# Editing a minibinder against DNA-binding protein HU

The target is DNA-binding protein HU from Teredinibacter turnerae.

Target sequence: MRKTDLVKQLCTLGELNRVQADDVVEAIVEQVTNALARGERVQLPGLGSFSVRHRNAHTGINPQTGEALRIAAKNQIFFKAGKRLRDPFQHKE

Starting binder: SPEEMKWLNRAVEVASDMMQALQEFIIAKQAGNFKEAEKYKKETREYLEAFKEAYDKMGGKASEYVQLFHNFFVYVVERILQ

The predicted pose of the binder on its target:
Amino acid sequence: MRKTDLVKQLCTLGELNRVQADDVVEAIVEQVTNALARGERVQLPGLGSFSVRHRNAHTGINPQTGEALRIAAKNQIFFKAGKRLRDPFQHKE
Amino acid sequence: SPEEMKWLNRAVEVASDMMQALQEFIIAKQAGNFKEAEKYKKETREYLEAFKEAYDKMGGKASEYVQLFHNFFVYVVERILQ
Repeated sequence: MRKTDLVKQLCTLGELNRVQADDVVEAIVEQVTNALARGERVQLPGLGSFSVRHRNAHTGINPQTGEALRIAAKNQIFFKAGKRLRDPFQHKE
Repeated sequence: SPEEMKWLNRAVEVASDMMQALQEFIIAKQAGNFKEAEKYKKETREYLEAFKEAYDKMGGKASEYVQLFHNFFVYVVERILQ
């Protein structure tokens, strides 16, 4: 994936001008890195947000093998999908 | 479409687990725990492949917002793991 392709998508879909979109792409890797290191919320306009929430012990799925794996209770990253991401068009041909 | 929503829901679920593994990678790397960092890097890459697979299973019918979602996460995760 090329940076310029992401910049164009952010302009079109993220409702950002070219300067804003370019600034976001330049900064976003560092901002996500720092927020994850601190457990801080990350807002991604047009897409959703990441937040930290407490999650009880549960069984996850190994995405490569489909095997169950046990996940201990802890504070965990939760991605909340934004409205535009979850609301597909009615008309699919 | 129902199939697009099925694979979008899967991708969202994987994204949460992927970012959790990525968080553990960042923390381990910053703490100088390089054996643990390598473990989480591998785990994050496994989630990233499942994330890409869910997108591929949408069969090229993903909406523009779903495409942005996919491309954004792939770009950011790959850059952080480098």

All structures and binding outcomes here are computed predictions, not measurements.

1. Q: Binder Glu4 and Asp17, in helix 1, make no lasting target contact. Does p.Glu4Leu + p.Asp17Asn make the binder bind better? A: No, predicted binding stays about the same. Neither replacement engages the target, which probably explains why. The starting design remains the baseline, the best so far.

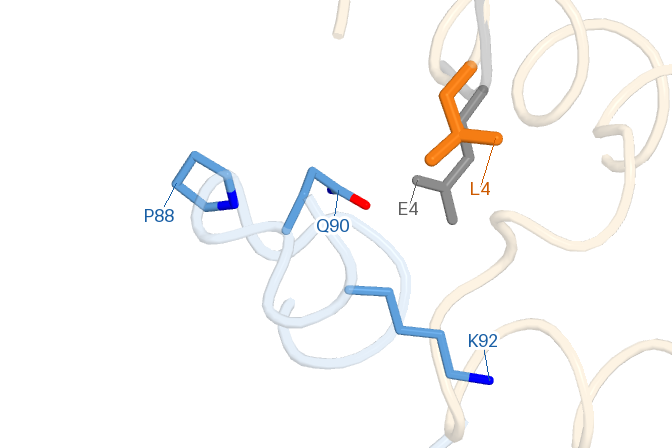
Close-up of p.Glu4Leu, with the old side chain gray, the new one orange, and target Pro88, Gln90 and Lys92 blue. Each close-up shows one of several predicted models, with close polar atoms joined by dashes; the discussion ignores those that don't recur across predictions.

2. Q: Binder Tyr75, in helix 3, rests against target Leu6 and Val25. Can you tell me if p.Tyr75Glu compromises binding? A: Yes, predicted binding is compromised. The modelled complex is too uncertain to read contacts from, though a charge plausibly suits this hydrophobic patch poorly. Tyrosine stays.

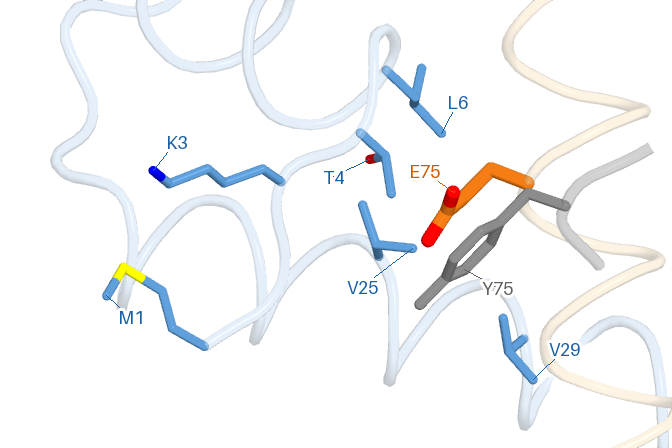
Binder p.Tyr75Glu with target Met1, Lys3, Thr4, Leu6, Val25 and Val29.

3. Q: Binder Phe72, in helix 3, touches target Leu6, Ile28, Leu44 and Leu47. Is the p.Phe72Leu variant going to bind worse? A: No, it is predicted to bind about equally. Leucine keeps only target Leu6 and Ile28, while hydrogen bonds appear elsewhere, so a smaller hydrophobic residue seems sufficient. The baseline stands.

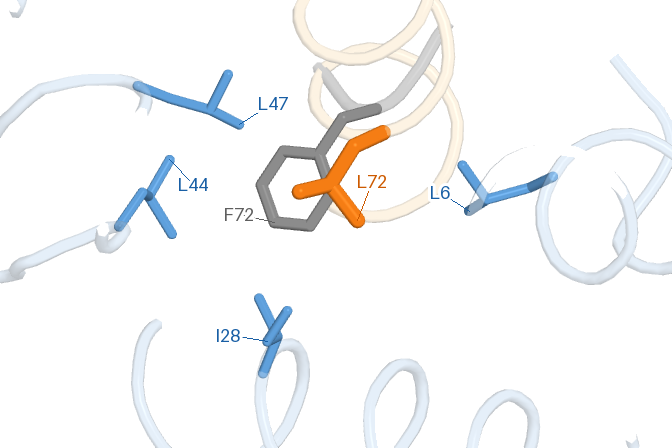
Binder p.Phe72Leu with target Leu6, Ile28, Leu44 and Leu47.

4. Q: Binder Val12, in helix 1, meets target Phe79. Would swapping the baseline for the p.Val12Phe variant improve our design? A: No, the predicted change is lateral. The ring also reaches target Ala81 and Leu85, but binder Leu8 loses target Leu85, perhaps cancelling the gain. The baseline is unchanged.

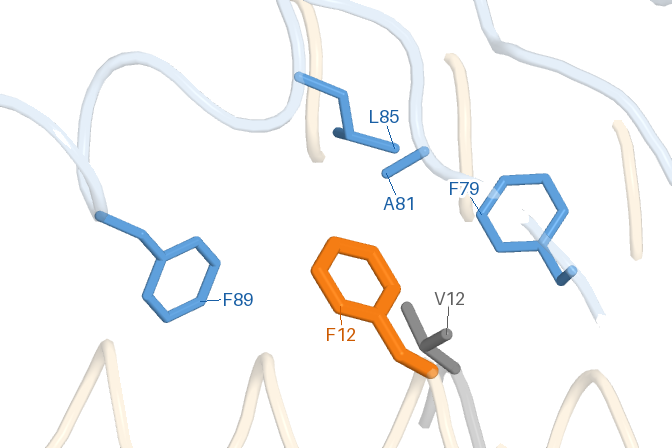
Binder p.Val12Phe with target Phe79, Ala81, Leu85 and Phe89.

5. Q: Binder Phe73, in helix 3, sits against target Leu44, Phe50 and Phe79. Does p.Phe73Met improve binding? A: Yes, predicted binding goes up. Methionine keeps only target Phe50, but binder Ala15 and Met19 now reach target Phe50 and Leu36, respectively. A flexible chain may let helix 1 settle closer. The edit joins the baseline.

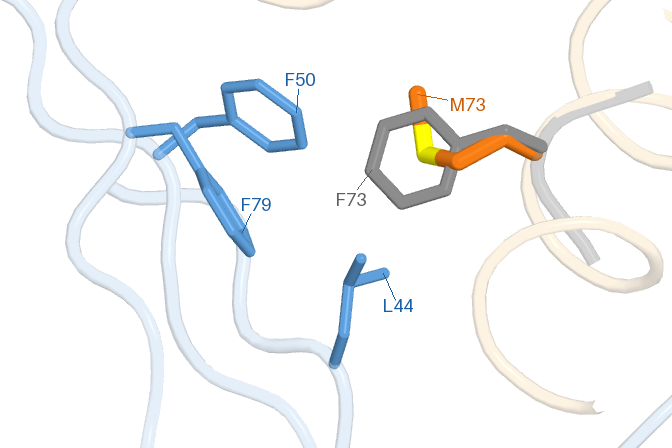
Binder p.Phe73Met with target Leu44, Phe50 and Phe79.

6. Q: Binder Glu4 now just grazes target Pro88. Can you tell me if p.Glu4Leu alone compromises binding? A: It doesn't; it strengthens predicted binding. Leucine finds no consistent partner, so contacts don't explain the gain. Trial 1 differed in both baseline and companion edit, and either could matter. Leucine is kept.

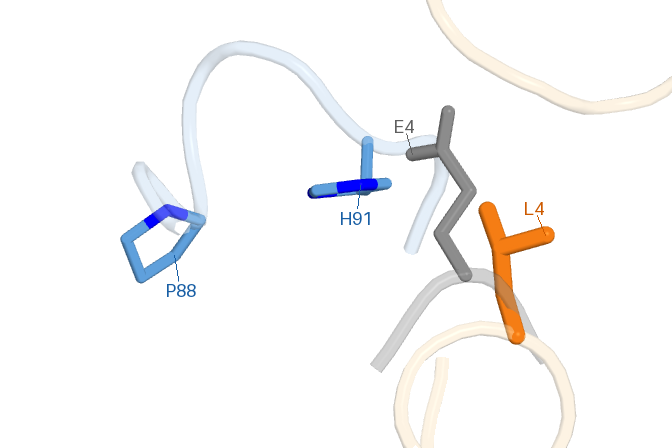
Binder p.Glu4Leu with target Pro88 and His91.

7. Q: Binder Met19, in helix 1, lies among target Leu36, Phe50 and Ile77. Is the p.Met19Tyr variant going to bind worse? A: Yes, it is predicted to bind worse. Tyrosine trades target Ile77 for Val32, and binder Phe69 loses target Leu44. A rigid, polar-tipped ring probably fits this hydrophobic site less comfortably. Methionine stays.

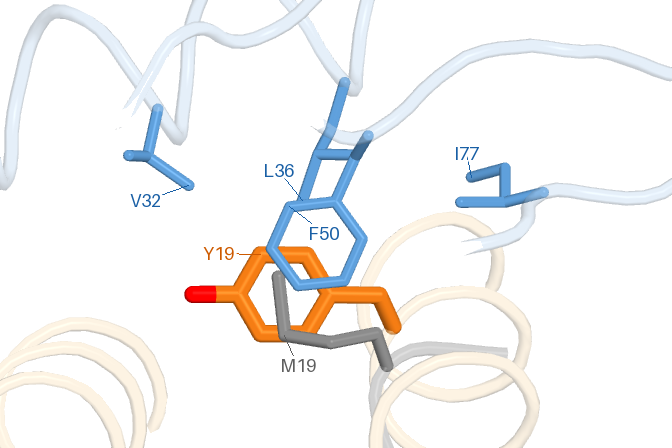
Binder p.Met19Tyr with target Val32, Leu36, Phe50 and Ile77.

8. Q: Binder Ile26, in helix 1, covers Thr33, Leu36 and Ala37 on a target helix. Would switching to p.Ile26Ala improve our design? A: No, it is a large predicted setback. Alanine has no lasting contact, its methyl group apparently too short to reach this surface. Isoleucine stays.

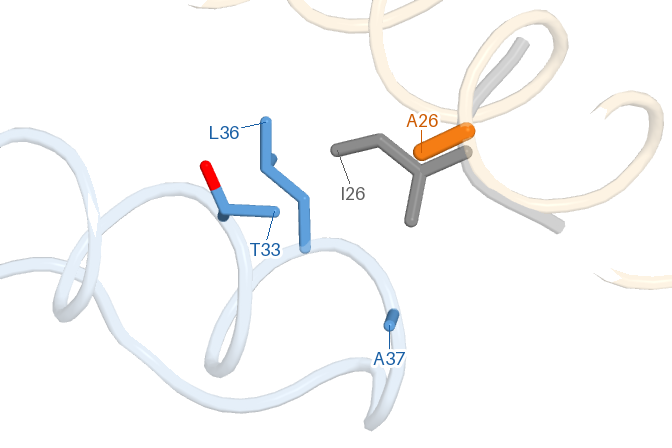
Binder p.Ile26Ala with target Thr33, Leu36 and Ala37.

9. Q: Binder Gln23, in helix 1, touches target Leu36 and Ile77 and hydrogen-bonds to the former's backbone; binder Arg79, in helix 3, touches target Val29. Does p.Gln23Met + p.Arg79Asp improve binding? A: No, predicted binding stays about the same. Methionine loses the hydrogen bond but adds target Asn75, possibly an even trade, while aspartate keeps target Val29. Neither edit is kept.

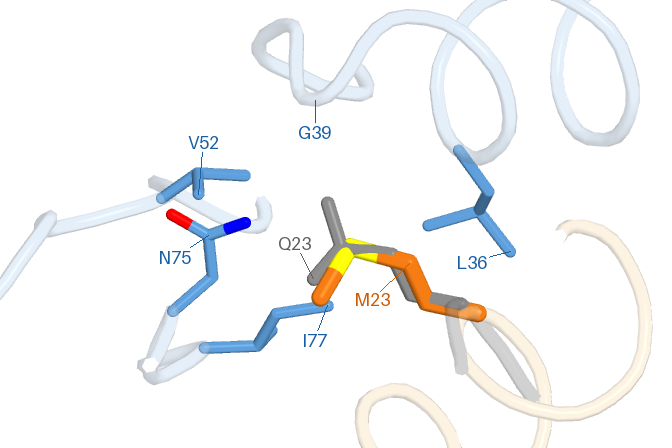
Binder p.Gln23Met with target Leu36, Gly39, Val52, Asn75 and Ile77.

10. Q: In helix 3, binder Tyr65 touches target Leu13, Leu47 and Gln90 and hydrogen-bonds to Arg84; binder Tyr75 meets target Lys3, Leu6, Val25 and Val29. Can you tell me if p.Tyr65Glu + p.Tyr75Glu compromises binding? A: Yes, predicted binding suffers. Binder Glu65 forms a salt bridge with target Arg84 but loses Leu13, and binder Glu75 touches only target Thr4 and Leu6. Lost hydrophobic cover probably outweighs the charge pair, though each edit's share is unclear. Both are dropped.

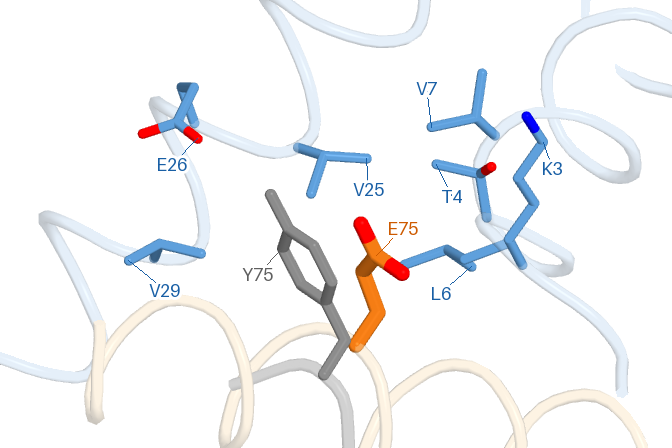
Binder p.Tyr75Glu with target Lys3, Thr4, Leu6, Val7, Val25, Glu26 and Val29.

11. Q: Binder Val12 still meets target Phe79, in a baseline now carrying Leu4 and Met73. Is the p.Val12Phe variant going to bind worse? A: No, it is predicted to bind better. The ring again adds target Ala81 and Leu85, and this time binder Leu8 gains target Pro88. The contrast with trial 4 suggests that the value of added bulk depends on its surroundings. The edit joins the baseline.

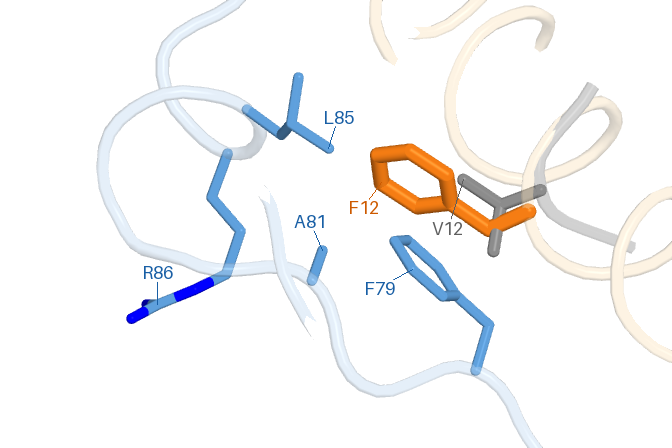
Binder p.Val12Phe with target Phe79, Ala81, Leu85 and Arg86.

12. Q: Binder Gln30, in helix 1, only brushes target Ala37. Would swapping the baseline for p.Gln30Ile be an improvement? A: No, the prediction is a lateral change. Isoleucine makes the same glancing contact, so the position seems too peripheral to reward hydrophobicity. Glutamine stays.

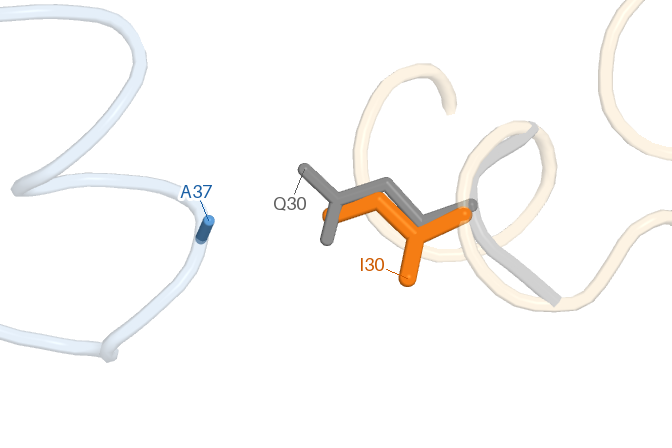
Binder p.Gln30Ile with target Ala37.

13. Q: Binder Phe69, in helix 3, nestles against target Leu44, Phe79 and Leu85. Does p.Phe69Met make the binder bind better? A: No, it is predicted to bind worse. Methionine loses target Leu44, and binder Gln20 loses its hydrogen bond to the backbone of target Ile77. Unlike binder position 73, this site seems to need the broad ring. Phenylalanine stays.

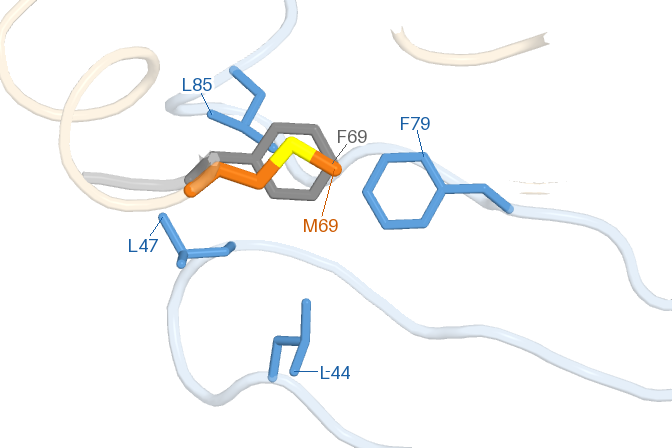
Binder p.Phe69Met with target Leu44, Leu47, Phe79 and Leu85.

14. Q: Binder Ser1, in the opening loop, touches target Phe89; binder Ile80, in helix 3, touches target Val32 and Thr33. Can you tell me if p.Ser1Ile + p.Ile80Lys compromises binding? A: Yes, predicted binding is severely compromised. Binder Ile1 keeps target Phe89. Lysine shifts from target Val32 to Val29 and forms a salt bridge with target Glu30, while helix 1 loses hydrophobic contacts. A charge at a hydrophobic site is the likelier cause, but neither edit is tested alone. Both are dropped.

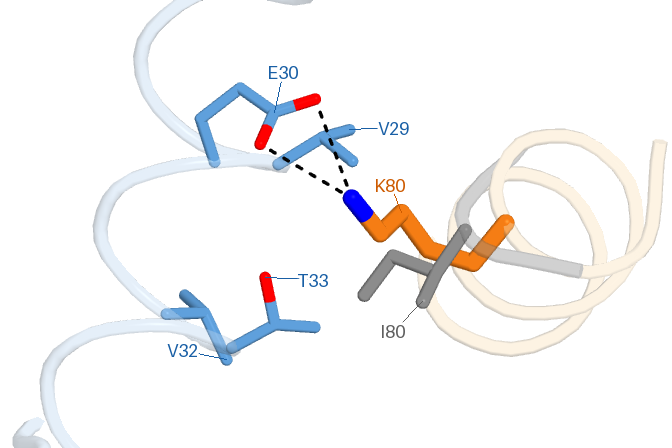
Binder p.Ile80Lys with target Val29, Glu30, Val32 and Thr33.

15. Q: Binder Gln20, in helix 1, hydrogen-bonds to the backbone of target Asn75 and Ile77; binder Phe72 now touches target Leu6 and Ile28. Is the p.Gln20Leu + p.Phe72Leu variant going to bind worse? A: No, it is predicted to bind better. Both leucines keep those partners, with packing replacing the hydrogen bonds. Target Glu26 gains a hydrogen bond from binder Tyr75 and a salt bridge with binder Arg79, which may help. Trial 3 used another baseline, so neither edit earns sole credit. Both are kept.

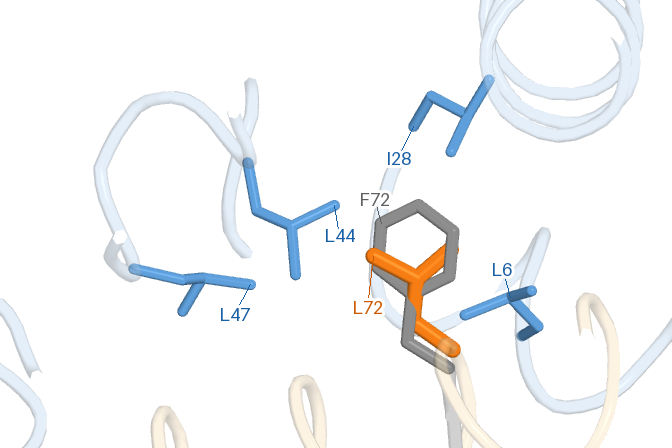
Binder p.Phe72Leu with target Leu6, Ile28, Leu44 and Leu47.

16. Q: Binder Arg79 pairs with target Glu26 and leans on target Val29. Would switching to p.Arg79Ile improve our design? A: No, it is predicted to be a lateral change. Isoleucine keeps target Val29, while the salt bridge and binder Tyr75's hydrogen bond disappear, suggesting that these links add little on balance. Arginine stays.

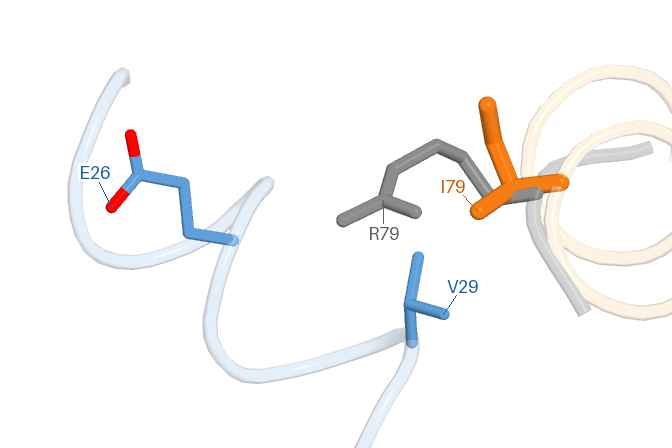
Binder p.Arg79Ile with target Glu26 and Val29.

The best design overall comes from trial 15. It carries p.Glu4Leu + p.Val12Phe + p.Gln20Leu + p.Phe72Leu + p.Phe73Met and is predicted to bind far better than the start.

Final binder: SPELMKWLNRAFEVASDMMLALQEFIIAKQAGNFKEAEKYKKETREYLEAFKEAYDKMGGKASEYVQLFHNLMVYVVERILQ

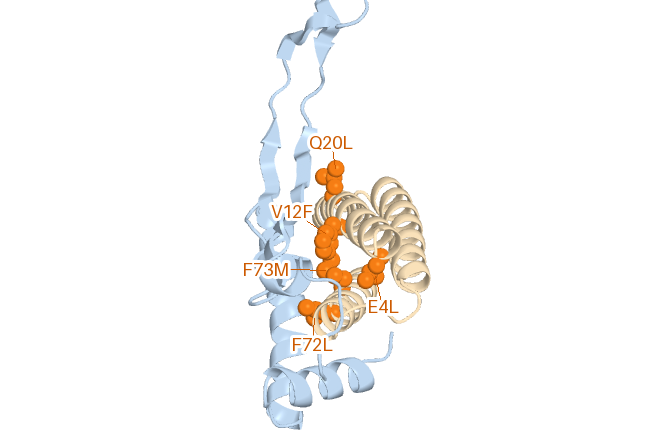
The final complex, with the target pale blue, the binder pale orange, and side chains that differ from the start as orange spheres.

What does this target want from a binder? The predictions favor well-fitted hydrophobic side chains along binder helices 1 and 3. On helix 1, they favor isoleucine at 26 against target Thr33, Leu36 and Ala37, flexible methionine at 19 and, in a suitable background, phenylalanine at 12 and leucine at 4. On helix 3, they favor rings at 69 and 75 but methionine at 73. Paired edits give less direct support to tyrosine at 65, isoleucine at 80 and leucines at 20 and 72.

The predictions disfavor shrinking binder position 26 to alanine, placing tyrosine at 19 or removing the ring at 69. They also disfavor trading hydrophobic contacts for charged side chains, even when a salt bridge forms.